The target is a bacterial cupin type-2 domain-containing protein.

Target sequence: MSKPILNLDEVELAPMGFPVPDAQAARFGASFGQIGTVVGAQKLGYNLTVVPAGKRAFPLHNHRVNEEMFFILEGRGEVRIGTQTHPIRRGDVIACPPGGVDTAHQIINTGDSDLRYLAVSTKMSPEICDYPDSGKFGVMAIAPGADGKPDIFRYVSRPGTSLDYWDGE

Starting nanobody, numbered sequentially along its chain: QVQLVESGGGLVQPGRSLRLSCAASGYISSNVPRAWYRQAPGKQRELVASIIGEDYTYYADSVKGRFTISRDNGKNTVYLQMNSLKPEDTAVYYCNVFFPEYWGQGTQVTVSS

Predicted starting complex, target first:
């Protein structure tokens, strides 16, 4: 039986599931600790995110379906939201509702120590993300496969390969 | 839910090789990152190797040149070939899917004379 309580001091951190390529390593890096899965969360995902000084965990992005919330636990930095940049510090709560590129967000550690925050999200599928800095979009879906086992679909691309609805029909 | 099952661990002497396997219960598209982590007693879990797509890979400095991650899309399986094993490689090895997040139960690797 999982205990529905976990102190953040007990959270195990691990680096991203794939490391940042050398070309991006100066700007990107983070460690993550599962909380939601450990305590039995069902509809919300939540984790502890730790970003070293000078870095950011993810590209600037928006979610078209899922909502996110961030709670700054320690450190300081900035958050980009759309085209604006806002200072952030311990105690700040950041809303990231679903939307287009004007709702895109990125938390950046501009301080001199670790930036630690709680990240909370809904877990709806399918999802579409936009990445305004690089002009990309991504889709992800989890759906039953041929034998009822879940299939995970993910695709990242740029606009410009769209076809007419009737093409080839 | 997707289940990940590691196999291939065991006890080996230094300098020998092991090949770990991570089978997934369902299809996982190649654009979903797959990874191997390890955790030694009393230590933090560390990233060992990761792969996305066919051959875009990363390795921790401590294993670079000795370990190779690969995938067989037909079997929904990711492998970790571990050559020239050292006692410092002793750990529980976990496979991982990053988006969405899934973990295997782990397989023990022990390198000892």
């Amino acid at each position: 039986m999982s205990k529905p309580i976990l102190n953040l001091d007990e959270v195990e951190l691990a680096p991203m599931g794939f490391p940042v390529p050398d070309a991006q390593a100066a700007r990107f890096g983070a460690s993550f600790g599962q909380i939601g899965t450990v305590v039995g969360a069902q509809k919300l995902g939540y984790n502890l995110t730790v970003v070293p000084a000078g870095k950011r965990a993810f590209p600037l992005h928006n979610h078209r379906v899922n909502e996110e919330m961030f709670f700054i636990l320690e450190g300081r930095g900035e958050v980009r939201i759309g085209t604006q940049t806002h200072p952030i510090r311990r105690g700040d709560v950041i809303a990231c509702p679903p939307g287009g590129v004007d709702t895109a967000h990125q938390i950046i550690n501009t301080g001199d120590s670790d930036l630690r925050y709680l990240a909370v999200s809904t877990k709806m599928s399918p999802e579409i993300c936009d990445y305004p800095d690089s002009g990309k979009f991504g889709v992800m879906a989890i759906a039953p496969g041929a034998d009822g086992k879940p299939d995970i679909f993910r695709y990242v691309s740029r606009p410009g390969t769209s076809l007419d609805y009737w093409d080839g029909e | 839910q997707v289940q990940l099952v590691e196999s291939g661990g065991g006890l080996v002497q230094p300098g020998r090789s092991l090949r770990l396997s991570c089978a997934a219960s369902g299809y996982i598209s190649s654009n979903v990152p797959r990874a191997w982590y390890r955790q030694a007693p009393g230590k933090q879990r560390e990233l060992v190797a990761s792969i996305i797509g066919e051959d875009y890979t990363y390795y921790a400095d401590s294993v670079k040149g000795r370990f190779t991650i690969s995938r067989d899309n037909g079997k929904n399986t990711v492998y970790l070939q571990m050559n020239s094993l050292k006692p410092e490689d002793t750990a529980v090895y976990y496979c991982n899917v990053f988006f969405p997040e899934y973990w295997g139960q782990g397989t023990q690797v022990t390198v000892s004379s």

The structures and binding effects described here may be plausible, but all are computed rather than measured.

Q: Binder F98 in CDR3 rests against target M16, G17, F18, F32 and F58, and binder Y102 against target I152. Is F98D with Y102L worth making?

A: Probably not; predicted binding falls sharply. The variant has no reliable placement on the target. Putting a charge into an aromatic patch is a likely cause, though the two edits cannot be separated.

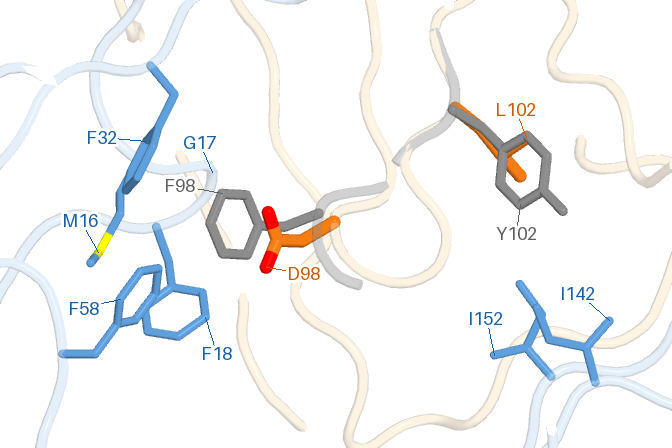
F98D and Y102L overlaid on the earlier pose near target F18, F32, F58 and I152, with old side chains gray, new ones orange and target residues blue. Dashes in these pictures mark polar contacts in a single prediction; only those that persist from model to model count as bonds in the text.

Q: Binder P33 in CDR1 contacts target F18, while binder V97 in CDR3 grazes target I152. With P33T and V97F, would binding get stronger?

A: No, it is predicted to weaken greatly, and the bound arrangement becomes uncertain. Losing proline may loosen CDR1, or phenylalanine may crowd the base of CDR3.

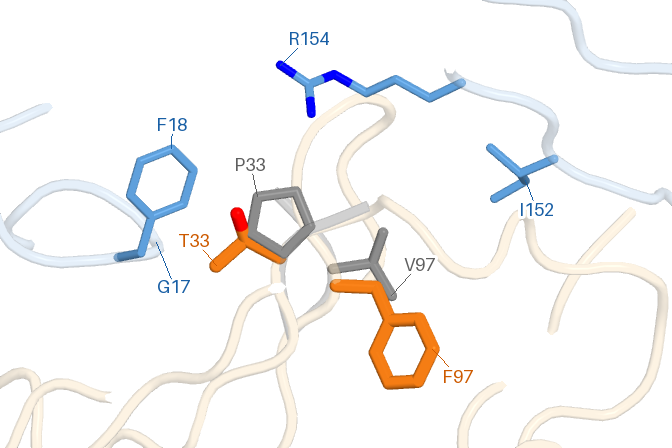
P33T and V97F overlaid on the earlier pose, near target F18 and I152.

Q: Binder P33 meets target F18, and binder Y56 in CDR2 lies against target P21. Do P33L and Y56I make the binder stick better?

A: No, modelled binding is much worse, with no dependable complex to inspect. Both new residues are hydrophobic, so shape or backbone geometry may matter more than greasiness.

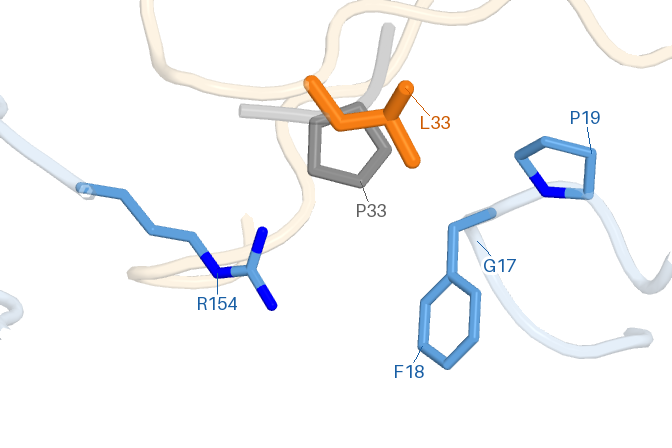
P33L beside target G17, F18, P19 and R154.

Q: Binder N96, at the start of CDR3, only brushes target G17. Should N96T count as a gain-of-binding variant?

A: No, it is predicted to lose binding, and its placement is unclear. So faint a contact does not explain the loss; branched threonine might disturb the loop's base.

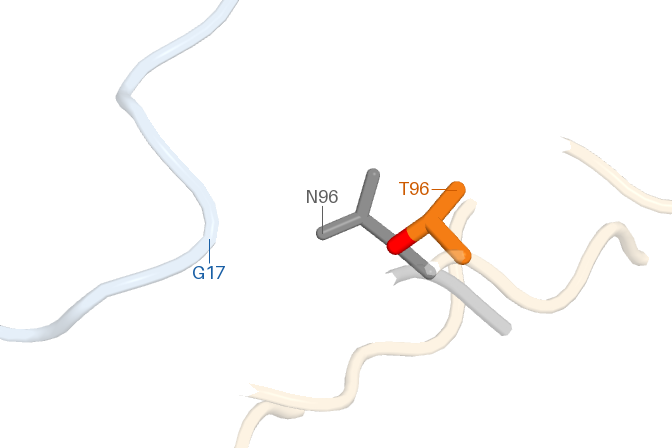
N96T beside target G17.

Q: Binder S29 in CDR1 pairs backbones with target I152, touches target F153 and hydrogen-bonds to the backbone of target R154. Binder P33 sits on target F18. Are S29L and P33L worthwhile?

A: Probably not; a large drop in binding is expected, and no clear pose emerges. Leucine lacks serine's hydrogen-bonding hydroxyl. Replacing P33 again accompanies a loss, though always alongside another edit.

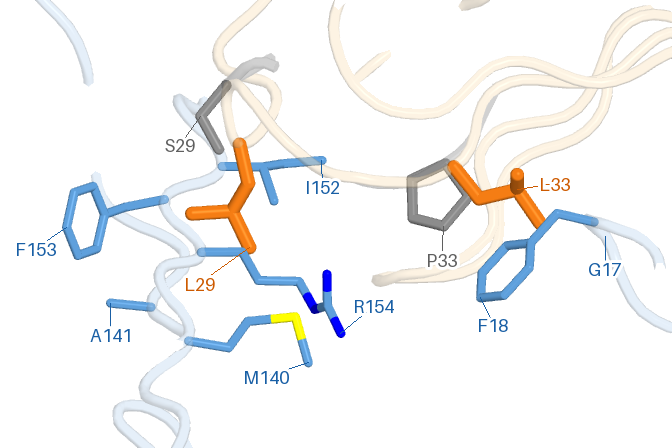
S29L and P33L overlaid on the earlier pose, near target F18, I152, F153 and R154.

Q: Binder Y27 in CDR1 leans on target D151, and its backbone hydrogen-bonds to target D151 and I152. Binder S50 in CDR2 touches target P19. Would Y27F with S50D strengthen binding?

A: No, computed binding is far weaker, and the binder cannot be placed with confidence. Phenylalanine keeps the ring, so a charge beside nonpolar proline seems the likelier culprit, but neither edit is tested alone.

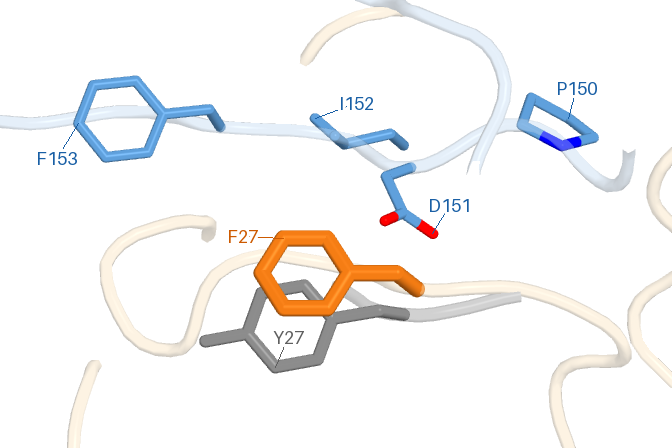
Y27F overlaid on the earlier pose, near target P150, D151 and I152.

Q: Binder N31 in CDR1 lies against target R154 and hydrogen-bonds to it through its own backbone. Does N31Y improve the grip?

A: No, it makes predicted binding much worse. No trustworthy pose remains, but a bulky, rigid ring may fit poorly beside this target strand.

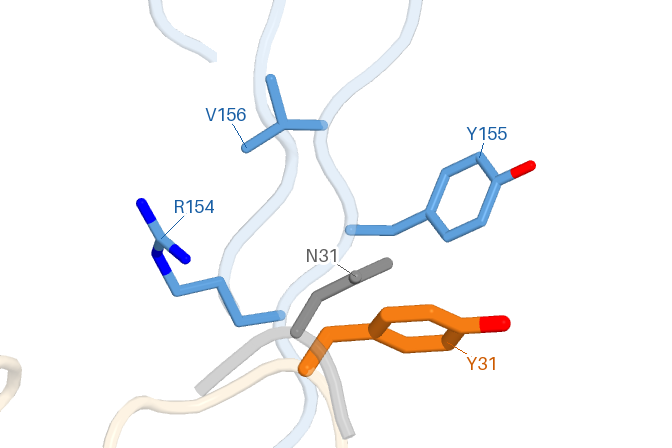
N31Y beside target R154, Y155 and V156.

Q: Binder Y56 in CDR2 rests on target P21. Is Y56G a gain-of-binding edit?

A: Yes, a gain is predicted, and this variant becomes the current lead. G56 makes no lasting target contact, and binder L47 loses its contact with target P15, so contacts do not explain the gain. Glycine may let the CDR2 turn relax.

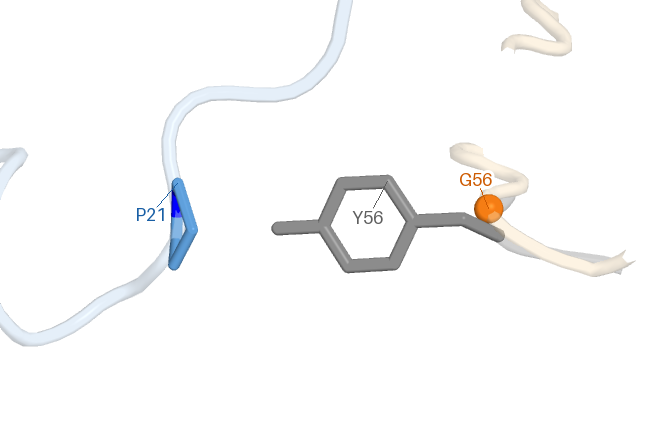
Y56G beside target P21.

Q: Binder G26 in CDR1 skims target P150 and D151. Is G26V worth adding to the current lead?

A: Probably not; binding is predicted to fall. V26 now presses on target P150 and I152, binder N31 gains a hydrogen bond to the backbone of target R154, and binder R45 reaches target A14. However, binder V2 leaves target P150, and binder Y27 and S29 lose hydrogen bonds to target D151 and R154, respectively. The added side chain seems to nudge CDR1 out of alignment.

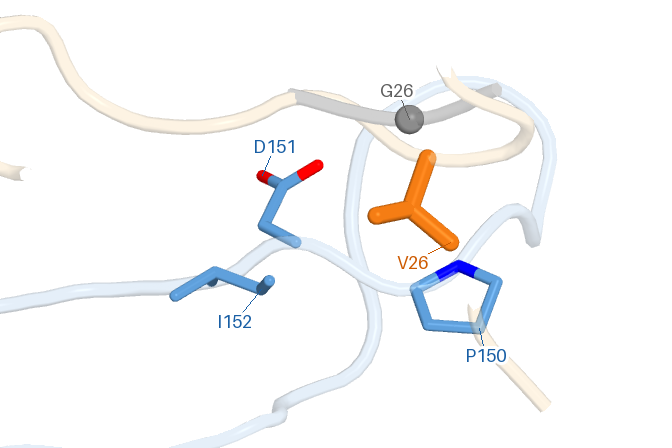
G26V beside target P150, D151 and I152.

Q: In the current lead, Y27 holds target D151 and I152, and binder F98 contacts target F18 and F32. Would carrying Y27L and F98Y tighten binding?

A: No, it is expected to weaken severely, and the complex is poorly defined. Tyrosine's hydroxyl may be costly to bury among phenylalanines, or leucine may substitute poorly for the ring at 27.

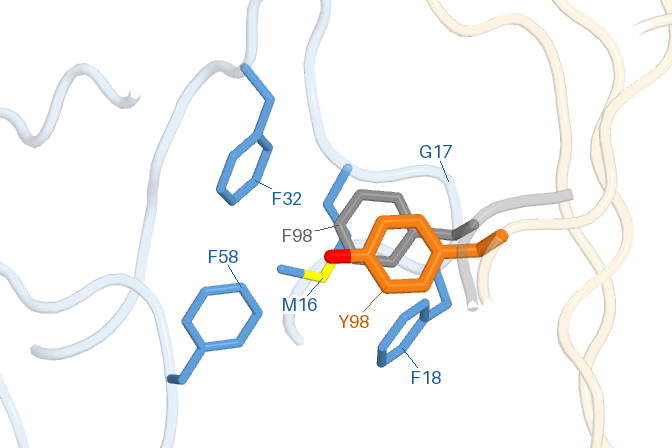
F98Y near target F18, F32 and F58.

Q: Binder I28 in CDR1 nestles against target I152. Does I28R help the binder stick?

A: No, predicted binding drops steeply, without a settled pose. A long, charged side chain probably spoils the hydrophobic match between the isoleucines.

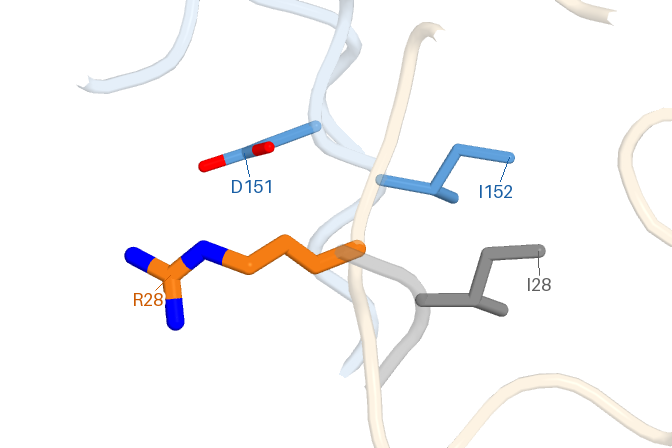
I28R overlaid on the earlier pose, near target D151 and I152.

Q: Binder I52 in CDR2 hardly reaches target R154, and binder Y102 in CDR3 lies on target I152. Should I52M with Y102N be considered a gain-of-binding variant?

A: Yes, modelled binding rises, and both edits join Y56G in the current lead. M52 settles on target P19, while N102 only grazes target Q34. Binder S29 and S50 pick up contacts with target F153 and P19, respectively, and the backbone of binder E101 hydrogen-bonds to target Q34. Flexible, nonpolar methionine plausibly suits the proline ring, although either edit could be responsible.

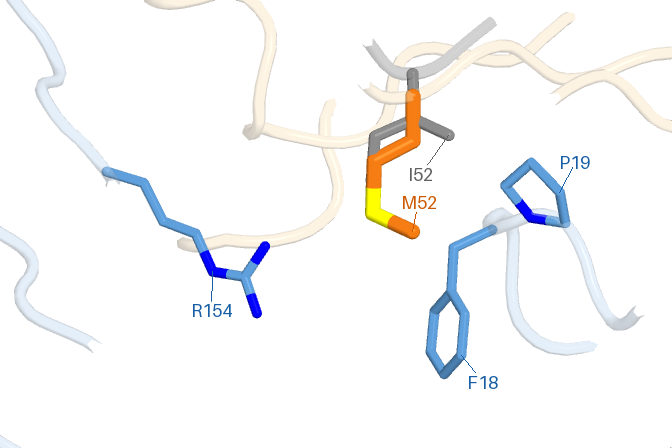
I52M near target F18, P19 and R154.

Q: Binder G26 sits lightly by target P150 and D151, and binder F98 among target F18, F32 and F58. Is there value in G26K with F98Y?

A: Probably not; a large loss of binding is predicted, and no convincing complex forms in the model. Lysine may crowd CDR1, as valine seemed to, and the hydroxyl at 98 is again suspect.

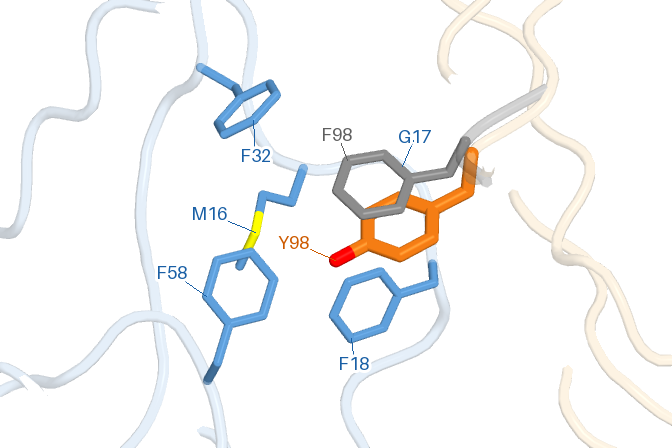
F98Y overlaid on the earlier pose, near target F18, F32 and F58.

Q: Binder N31 contacts target R154, and binder F99 in CDR3 lies against target F18, M140 and R154. If the binder carried N31D and F99N, would it bind more strongly?

A: No, it is predicted to bind more weakly. D31 keeps both the contact and the backbone hydrogen bond with target R154, but N99 has no stable partner. Losing the ring probably outweighs any attraction between aspartate and arginine.

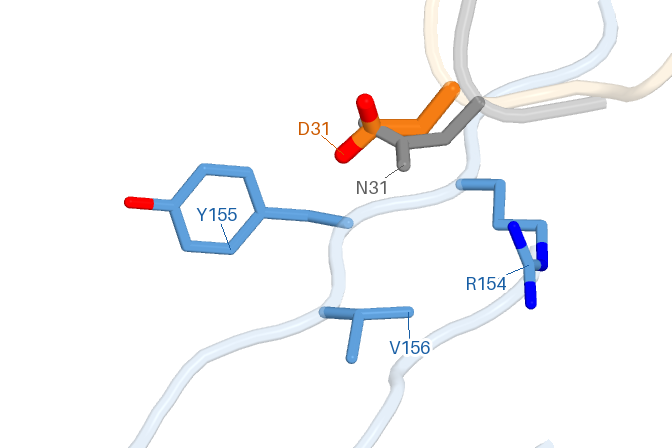
N31D beside target R154, Y155 and V156.

Q: Binder G26 brushes target P150 and D151, while binder Y58 in CDR2 rests on target P19. Do G26T and Y58K give a better hold?

A: No, computed binding is far worse, and the pose is unreliable. Threonine adds bulk where glycine seems preferred, and lysine removes a ring well suited to lying against proline. Either could hurt.

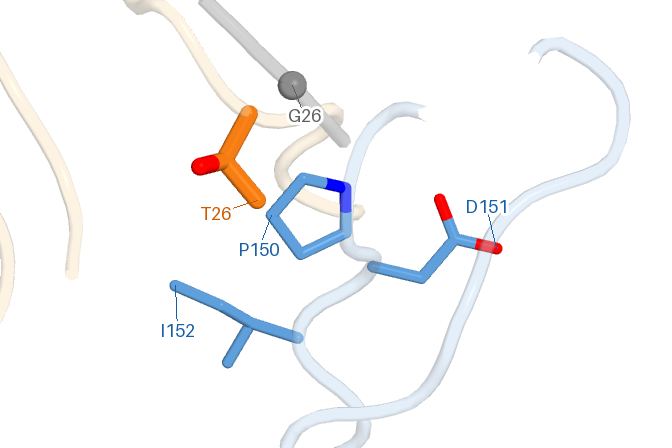
G26T beside target P150, D151 and I152.

Q: Binder V97 in CDR3 makes only glancing contact with target I152. Does V97P qualify as a gain-of-binding edit?

A: No, the predicted loss is large. P97 has no persistent target contact. Binder E101 gains a backbone hydrogen bond to target T37 and a salt bridge with target K123, but binder S50, F98 and F99 part from target P19, F32 and R154, respectively. Proline likely reshapes CDR3, and the new polar contacts appear not to repay the lost packing.

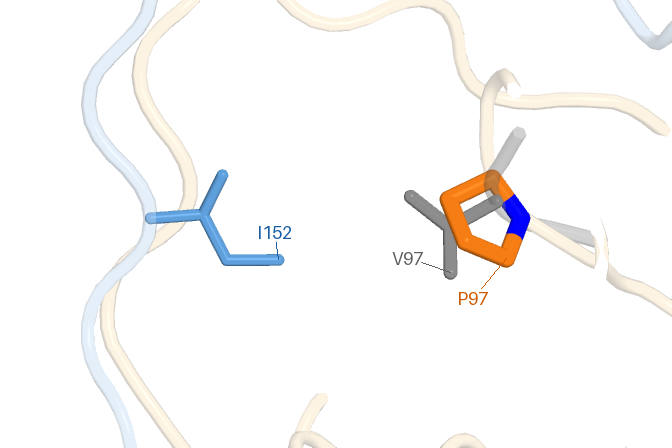
V97P beside target I152.

Q: Binder N31 touches target R154 and binder E101 in CDR3 touches target Q34, each also hydrogen-bonding through its backbone. Are N31Q and E101M worth making?

A: Probably, yes. Better binding is predicted, and both edits enter the current lead. The backbone hydrogen bonds survive. Q31 now lies against target V156 and hydrogen-bonds to its backbone, M101 contacts target F32 as well as Q34, and binder S29 gains contact with target R154. Glutamine may supply reach without tyrosine's bulk, and methionine may suit the aromatic patch better than charged glutamate. Their separate contributions are unknown.

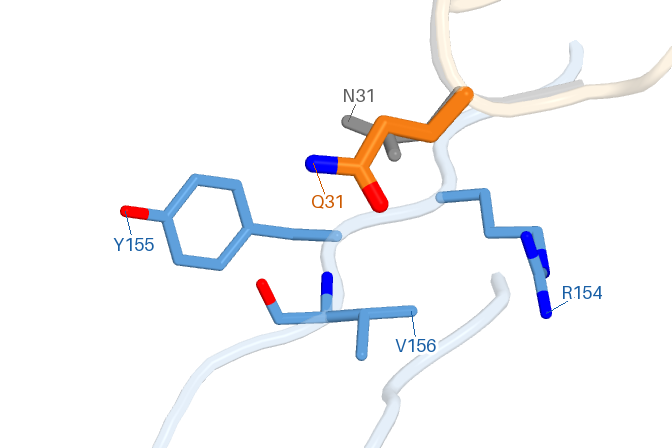
N31Q beside target R154, Y155 and V156.

Q: Binder G26 still skims target P150 and D151, and binder F98 still meets target F18, F32 and F58. Would G26E with F98Y make binding stronger?

A: No, it is expected to be far weaker, with no well-defined pose. Glutamate may crowd CDR1 or repel target D151, while tyrosine again brings a polar group to a nonpolar patch.

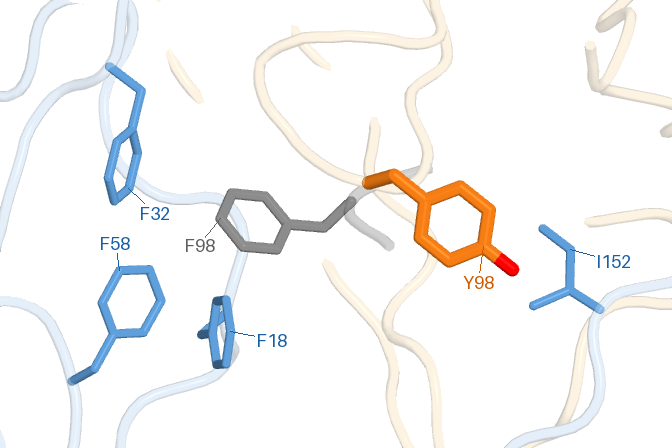
F98Y overlaid on the earlier pose, near target F18, F32, F58 and I152.

The best design overall carries N31Q, I52M, Y56G, E101M and Y102N. It is predicted to bind far better than the starting nanobody, with moderate confidence in its modelled interface.

Final sequence: QVQLVESGGGLVQPGRSLRLSCAASGYISSQVPRAWYRQAPGKQRELVASIMGEDGTYYADSVKGRFTISRDNGKNTVYLQMNSLKPEDTAVYYCNVFFPMNWGQGTQVTVSS

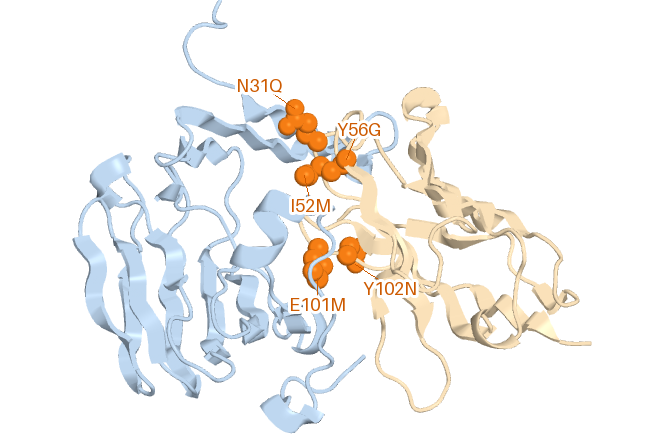
The whole final complex, with the target pale blue, the binder pale orange and side chains that differ from the start as orange spheres.

The predictions favor a binder whose CDR1 runs along the target strand from P150 to V156. Binder Y27 and S29 pair backbones with target I152, and hydrophobic I28 rests against it. Glycine is preferred at binder position 26, and the best design has a slender, polar glutamine at 31 that reaches target V156.

In CDR3, they favor nonpolar side chains: binder F98 against target F18, F32 and F58, binder F99 against target F18, M140 and R154, and binder M101 beside target F32. The target loop from A14 to P19 is held by binder P33, Y37, S50, M52 and Y58, which offer rings, a flexible hydrophobic chain and uncharged hydrogen-bonding groups. The tyrosines at binder positions 56 and 102 appear dispensable.

Single edits argue against valine at binder position 26, arginine at 28, tyrosine at 31, threonine at 96 and proline at 97. Paired edits suggest, less directly, keeping P33 and F99, avoiding charge at 50 and 58, and keeping even a hydroxyl off F98. New contacts are not favored when they come at the cost of CDR1's hydrogen bonds or CDR3's aromatic packing.